# Substitutions in a nanobody against a Coprobacillaceae Dabb family protein

Target, a Dabb family protein from Coprobacillaceae: MIKHMVMWNLQEGKTVEDAKMVKSKLEGLKNEIDFLKEIHVYLNYLTSSDRQIVLECLFETEDDLKAYQVHPKHVAVSNFVKSVTNDRVCIDYQM

Starting nanobody (VHH): QVKLQQSGGGLVQPGGSLRLSCAASESIDDEKAMGWYRQAPGNQRELVATILASGKTNYADSVKGRFTISRDNAKNTVYLQMNNLEPGDTAVYYCNLMTLISSDLLLHYWGQGTQVTVSS

In silico complex, binder last:
Amino acid sequence: MIKHMVMWNLQEGKTVEDAKMVKSKLEGLKNEIDFLKEIHVYLNYLTSSDRQIVLECLFETEDDLKAYQVHPKHVAVSNFVKSVTNDRVCIDYQM
Amino acid sequence: QVKLQQSGGGLVQPGGSLRLSCAASESIDDEKAMGWYRQAPGNQRELVATILASGKTNYADSVKGRFTISRDNAKNTVYLQMNNLEPGDTAVYYCNLMTLISSDLLLHYWGQGTQVTVSS
């Protein structure tokens, strides 16, 4: 099992409504990508946090993670996410 | 630098078929994926199909069941078989190579583009 975790900030001038849209669009991929086993997005507004949005995904294999990255549905969502976010960090690890 | 040489395309009637080819100058390894994008006049470039080194494929909904991406590793070439073409498939088609070094930092290499026109 592969865990894929990504964190972002919102760009200047973006709002919580943009973050909710990121959550909705990313979590919607669960219904579009068969090998995406789990996907969850959480929004954090605590002043102690260095990031505002976290994505958690679960894949059975590394190849499934690669297929997710280049899936047309994900690419479309990723373009939206990039339009409202910055400061992306990512970690992938085996469970 | 990777170079992508496209061939195929042209004018076809609705319901017809075309096959696009894209030869890469280097081997396509496990850290690379290839795909096809298309751009109709006045639209954004959209991803149509992808293939991984493993042979796993993904398609945009608009082409599922009509288009097939495949590869010939011996020739470092990917193909897009386009069947049952519709006027809405009219676009410039671009071969694309994506390097999967980081999950978000995809390096893109582009072919020169090939016009596909579907008209009665």
């Amino acid at each position: 099992m592969i865990k894929h975790m990504v964190m972002w900030n919102l760009q200047e001038g973006k709002t919580v409504e943009d973050a909710k849209m990121v959550k909705s669009k990313l979590e919607g991929l669960k219904n579009e990508i068969d090998f995406l086993k789990e996907i969850h997005v959480y929004l954090n507004y605590l002043t102690s946090s260095d990031r505002q949005i976290v994505l958690e995904c679960l894949f059975e294999t590394e190849d499934d993670l690669k297929a997710y990255q280049v899936h047309p549905k994900h690419v479309a969502v990723s373009n939206f996410v990039k339009s409202v976010t910055n400061d992306r960090v990512c970690i992938d690890y085996q469970m | 630098q990777v170079k992508l040489q496209q061939s195929g395309g042209g004018l076809v009637q609705p319901g017809g078929s075309l096959r696009l080819s894209c030869a890469a100058s280097e081997s396509i390894d496990d850290e690379k994926a290839m795909g096809w994008y298309r751009q109709a006049p006045g639209n954004q470039r959209e991803l149509v199909a992808t293939i991984l080194a493993s042979g796993k494929t993904n398609y945009a909904d608009s082409v599922k069941g009509r288009f097939t991406i495949s590869r010939d590793n011996a020739k470092n070439t990917v193909y897009l078989q386009m069947n049952n073409l519709e006027p809405g498939d009219t676009a410039v088609y671009y071969c694309n190579l994506m390097t999967l070094i980081s999950s978000d930092l995809l390096l893109h290499y582009w072919g020169q583009g090939t016009q596909v026109t579907v008209s009665s």

The site centred on a largely helical stretch of the target, from D63 to V75. The binder's CDR2 faced acidic target residues D63 and D64, all three CDRs met target V70, and CDR3 reached target R88. Numbering is sequential along each chain and follows no antibody scheme.

All structures and outcomes here were computed rather than measured, so real binding may differ. Each mutant was built on and compared with the baseline, the best design up to that point.

## K56F+L100E

K56 in CDR2 formed a salt bridge with target D64, and L100 in CDR3 rested against target K66. Together, these substitutions were predicted to impair binding severely. No reliable pose emerged, though losing a positive charge beside two aspartates plausibly contributed.

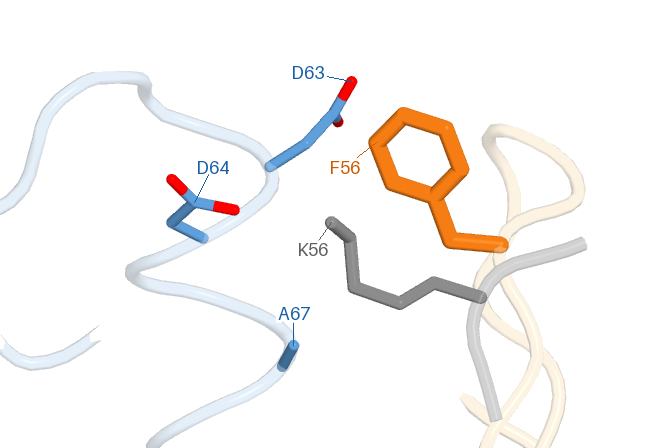
K56F by target D63, D64 and A67, with the old side chain gray, the new one orange and target residues blue. Here and below, any dashes link polar atoms that lie close in one sampled model; a bond that most other predictions lack is treated as absent in the text.

## M34V+K56R+L105G

K56 lay against target D63, D64 and A67, while M34 and L105 had no steady partners. Predicted affinity went up, and this mutant became the baseline.

R56 bridged both aspartates and reached target F35, V34 stayed out of contact, and G105 grazed target R88. Binder N58 lost a hydrogen bond, and D104 its salt bridge to target R88. Arginine's broad charged group may have outweighed those losses, but its contribution was not isolated.

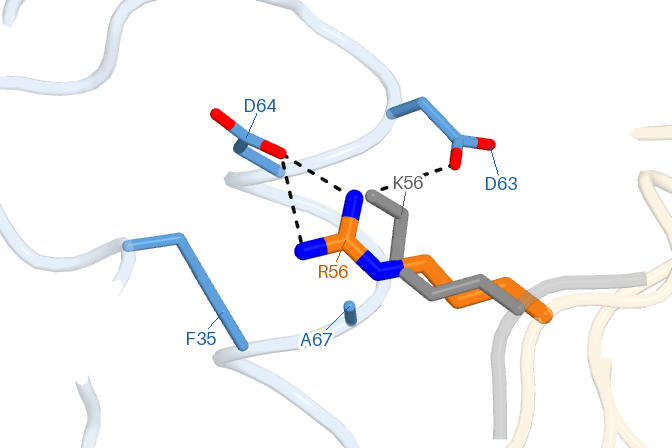
K56R beside target F35, D63, D64 and A67.

## D30T+R56N+S102G

D30 in CDR1 and S102 in CDR3 had backbone hydrogen bonds to target K66 and R88, respectively, and R56 held both aspartates. The mutant was predicted to be a far poorer binder. T30 kept its bond, G102 lost contact, and neutral N56 only brushed the target, suggesting that the missing salt bridges mattered.

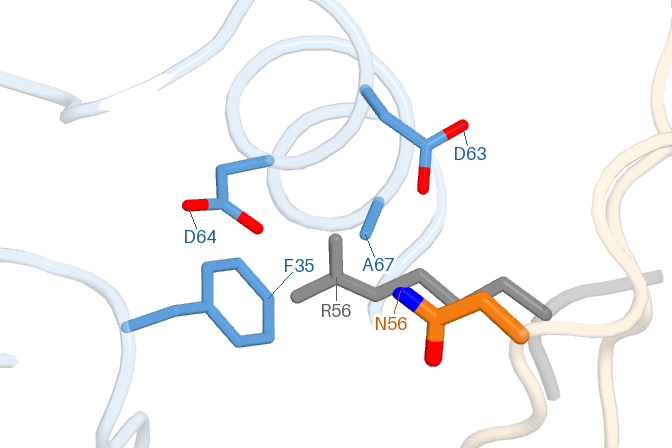
R56N near target F35, D63, D64 and A67.

## S103T+D104G

Both CDR3 residues lightly touched target R88. The change seemed to hurt modelled binding. Both replacements made backbone hydrogen bonds to that arginine, and L100 gained contact with target Q69, so the contacts did not explain the decline.

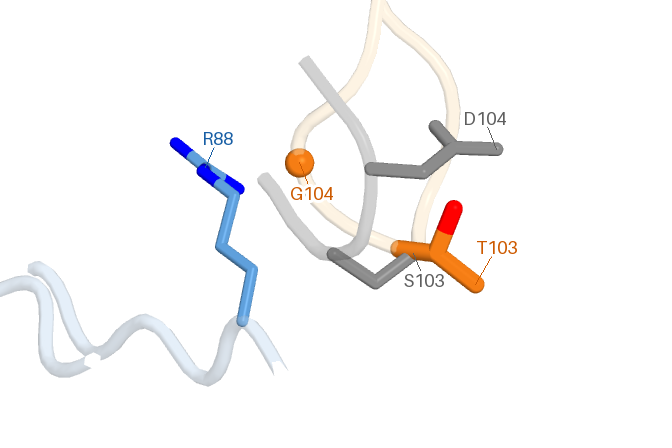
S103T+D104G next to target R88.

## R56F+L106Y

R56 paired with the target aspartates, and L106 in CDR3 leaned on target V70. These substitutions greatly impaired predicted binding. The complex could not be placed reliably; lost charge pairing and crowding by tyrosine were both possible causes.

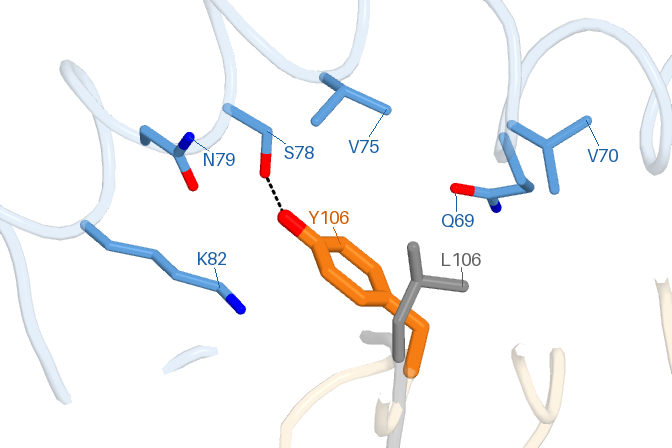
L106Y among target residues including Q69, V70 and V75.

## R56T+L100D+S103T

R56 bridged the acidic pair, L100 contacted target K66, and S103 skimmed target R88. Predicted affinity went down. T56 managed only a hydrogen bond to target D63, and D100 and T103 had no steady contact. A nearby lysine was apparently not enough to give aspartate a salt bridge.

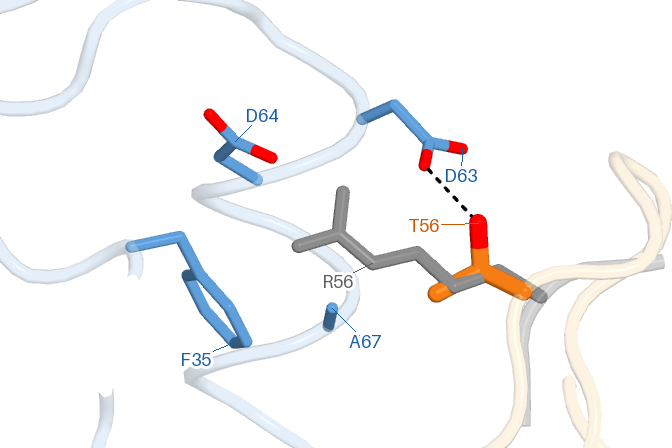
R56T with target F35, D63, D64 and A67.

## L52H+S103A+D104T

L52 in CDR2 sat against target K66 and A67, while S103 and D104 grazed target R88. The prediction was for a much poorer binder, with no dependable pose. Polar histidine may have fitted badly where leucine had supplied nonpolar contact.

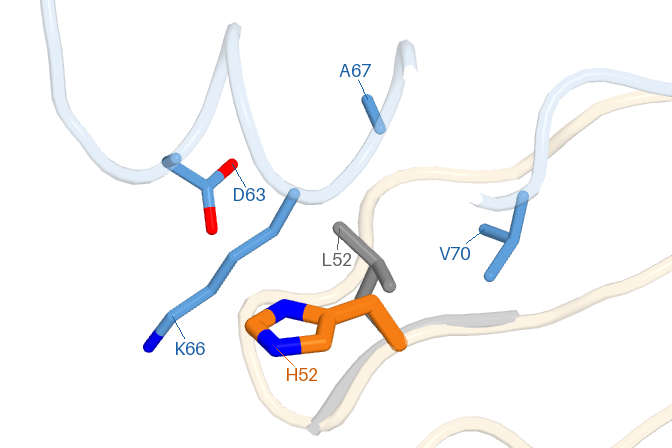
L52H laid onto the earlier pose, with target D63, K66, A67 and V70.

## S54R+R56Y

S54 hydrogen-bonded to target D63, alongside the R56 salt bridges. The change seemed to hurt predicted binding badly. The pose was uncertain, but an arginine at 54 apparently could not stand in for the one removed.

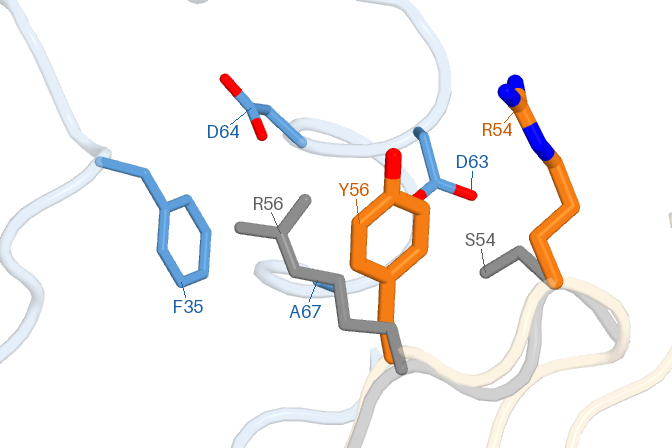
S54R+R56Y laid onto the earlier pose, with target F35, D63, D64 and A67.

## R56K+L106R

R56 touched target F35 and A67 as well as the aspartates, and L106 met target V70. These substitutions impaired computed binding. K56 kept both salt bridges but lost target F35, and R106 made no steady contact. Charge pairing probably needed nonpolar packing to support it.

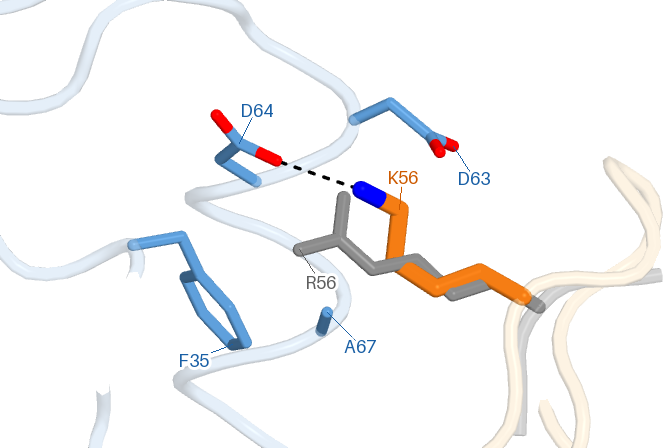
R56K facing target F35, D63, D64 and A67.

## D30S+L100F

Both binder residues met target K66, D30 through a backbone hydrogen bond and L100 through packing. Predicted affinity rose, and both substitutions were carried forward.

S30 kept the bond, while F100 spread across target K66, Q69 and V70. The larger, flat ring probably covered the helix better, though removing the charge at 30 may also have contributed.

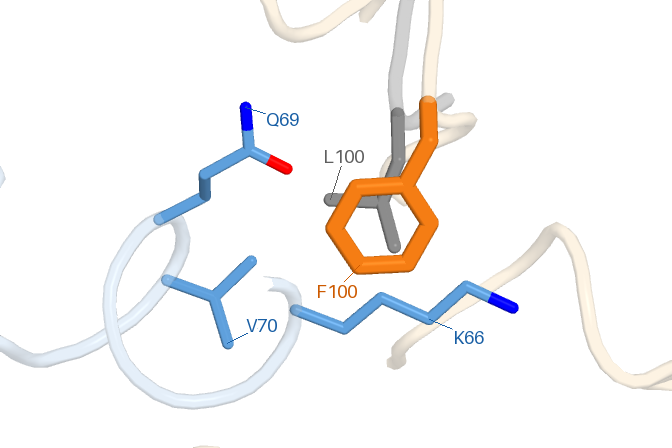
L100F against target K66, Q69 and V70.

## R56N+Y59R+S102G

R56 held the acidic pair, Y59 in CDR2 brushed target P72, and S102 had a backbone bond to target R88. Against the new baseline, this was predicted to be a poorer binder. R59 stayed peripheral, G102 lost contact, and N56 hydrogen-bonded to target D63, probably a weak replacement for salt bridges.

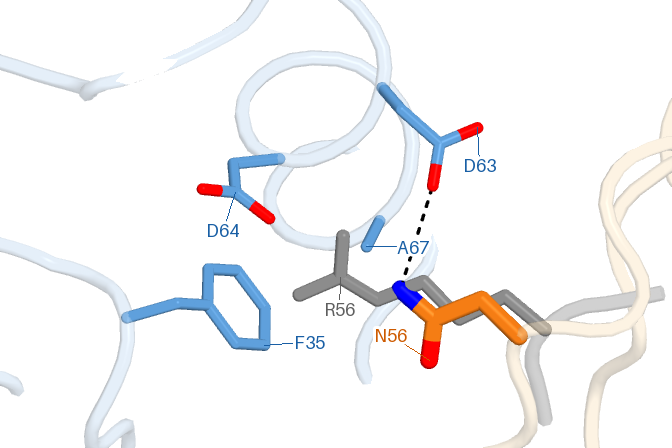
R56N alongside target F35, D63, D64 and A67.

## S30D+N58V+F100M

S30 bonded to target K66, N58 rested on target H71, and F100 covered the helix. The change seemed very damaging to modelled binding, and no trustworthy pose resulted. Losing the ring or placing a branched valine at 58 could have been responsible.

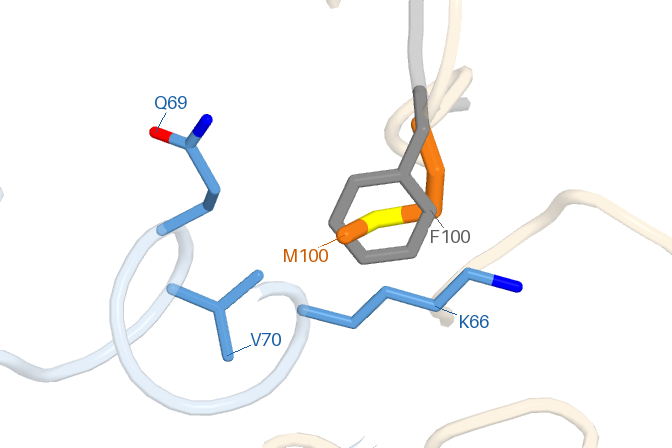
F100M by target K66, Q69 and V70.

## A33P+Y59R+L106M

A33 in CDR1 and L106 both contacted target V70, while Y59 grazed target P72. These substitutions sharply impaired predicted binding. The replacements kept those contacts, but S30 lost its bond to target K66, hinting that proline had distorted CDR1.

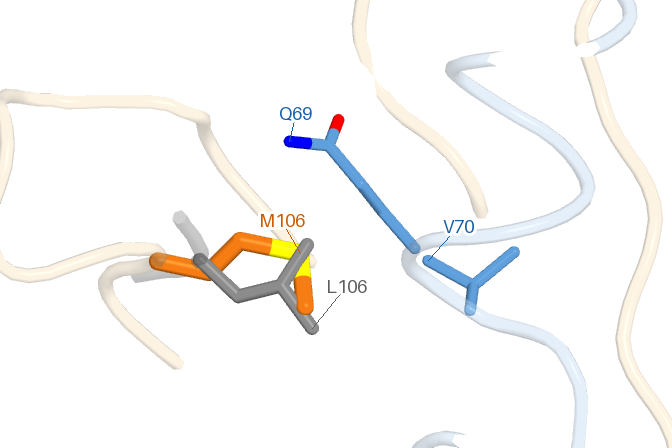
L106M near target Q69 and V70.

## N58A+D104G

N58 lay on target H71, and D104 only skimmed target K82 and R88. Predicted affinity went up, making this the baseline.

A58 kept its contact, G104 formed a backbone hydrogen bond to target Q69, and L52 reached target V70, although R56 stopped packing against target F35 and A67. Smaller residues may have let the binder settle differently. D104G had fared worse alongside S103T, so any benefit from glycine seemed to depend on context.

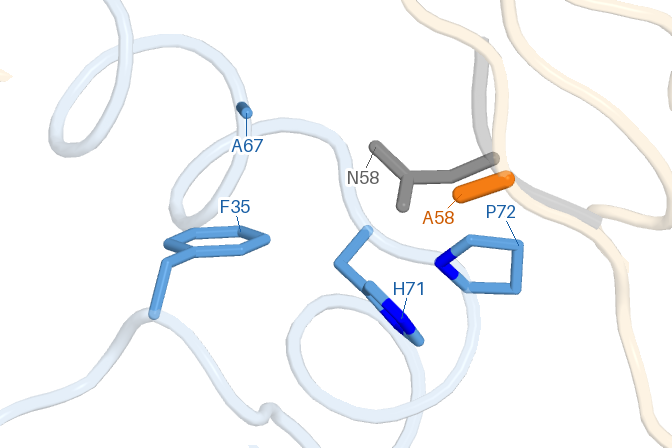
N58A among target F35, A67, H71 and P72.

## E31M+Y59W+G104A

E31 and Y59 lightly touched target K66 and P72, respectively, and G104 bonded to target Q69. The mutant was predicted to be a weaker binder. M31 and W59 remained marginal, while A104 lost the bond, possibly by restricting the loop's backbone.

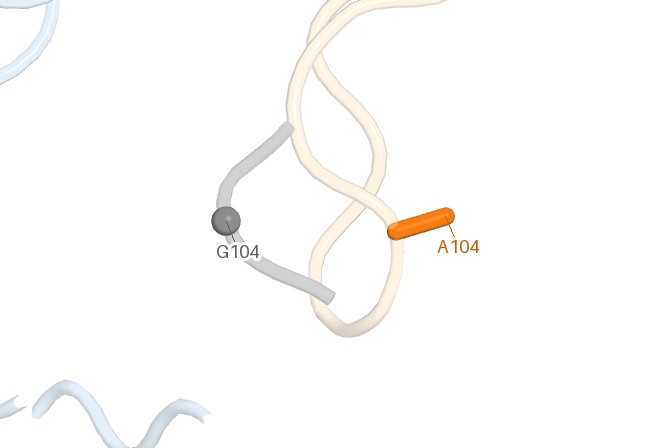
G104A, with the old binder laid onto the new pose.

## Y59F+G104E

Y59 brushed target P72, and G104 had its backbone bond to target Q69. The change seemed to do little to predicted binding, and the baseline stayed. F59 remained marginal, and E104 gave up the bond and grazed target R88. Losing that bond was therefore unlikely to explain the previous result alone.

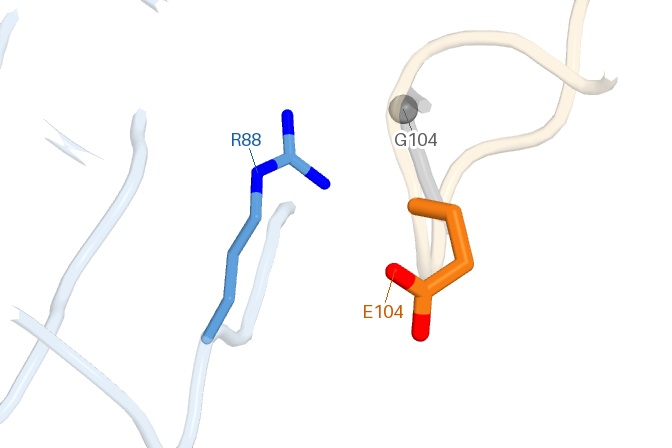
G104E near target R88, with the old binder laid onto the new pose.

## A33Y+T50L+A58E

A33 and T50 pressed against target V70, with T50 also bonding to its backbone, and A58 met target H71. These substitutions were predicted to impair binding heavily. No convincing pose was found, perhaps because three larger side chains overfilled a close fit.

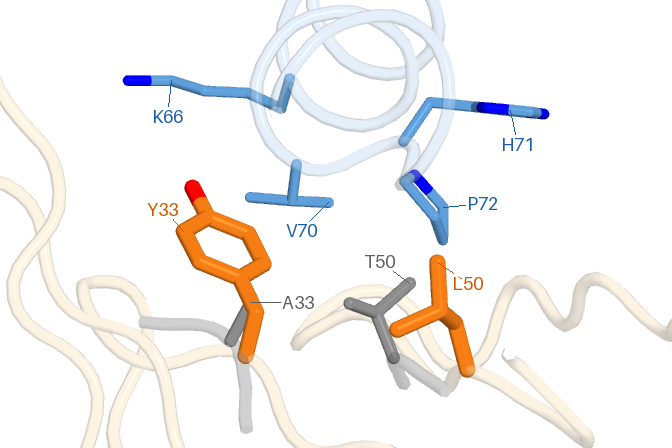
A33Y+T50L around target K66, V70, H71 and P72.

## T50V+S54Y

T50 and S54 hydrogen-bonded to target V70 and D63, respectively. Predicted affinity stayed about the same, so neither substitution was kept. Both bonds disappeared, as did the R56 salt bridge to target D63. However, V50 retained its packing and R56 regained target F35 and A67, which may have compensated.

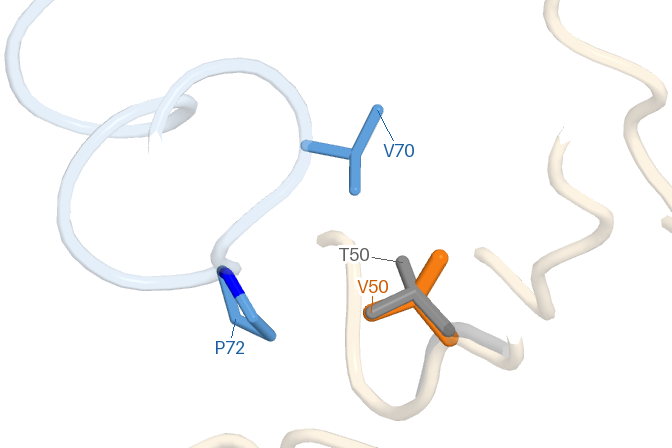
T50V beside target V70 and P72.

## S30I+Y59P

S30 had a backbone bond to target K66, and Y59 just reached target P72. The result was predicted to be a poorer binder. Both contacts survived, but A33 and L52 came off target V70, and A58 off target H71. Proline may have shifted the neighbouring backbone.

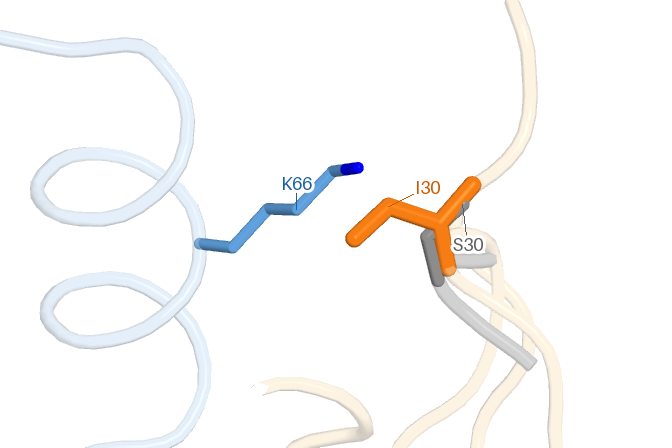
S30I next to target K66.

## The final design and what the predictions favored

The best design was the N58A+D104G mutant, carrying D30S+M34V+K56R+N58A+L100F+D104G+L105G in all. It was predicted to bind far better than the start, although its modelled interface was only moderately certain.

Final sequence: QVKLQQSGGGLVQPGGSLRLSCAASESIDSEKAVGWYRQAPGNQRELVATILASGRTAYADSVKGRFTISRDNAKNTVYLQMNNLEPGDTAVYYCNLMTFISSGGLLHYWGQGTQVTVSS

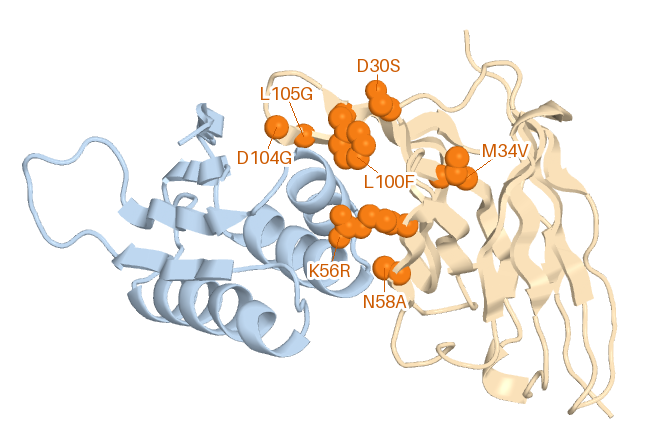
The final complex, with the target pale blue, the binder pale orange and side chains that differ from the start as orange spheres.

The predictions favored a positive side chain at binder position 56, preferably arginine, facing target D63 and D64. They also favored nonpolar cover around target V70, supplied by A33, L52, M98, aromatic F100 and L106, with threonine or valine at 50. Small A58 suited target H71, while framework L47 covered target P72 and V75, and D61 paired with target K73. Positions 54, 59 and 104 tolerated some change.

Mutants fared worse when they removed the charge at 56, put an acid at 100, enlarged 33, 50 and 58 together, or introduced proline at 33 or 59. Because every mutant combined substitutions, these position-by-position preferences remain inferences.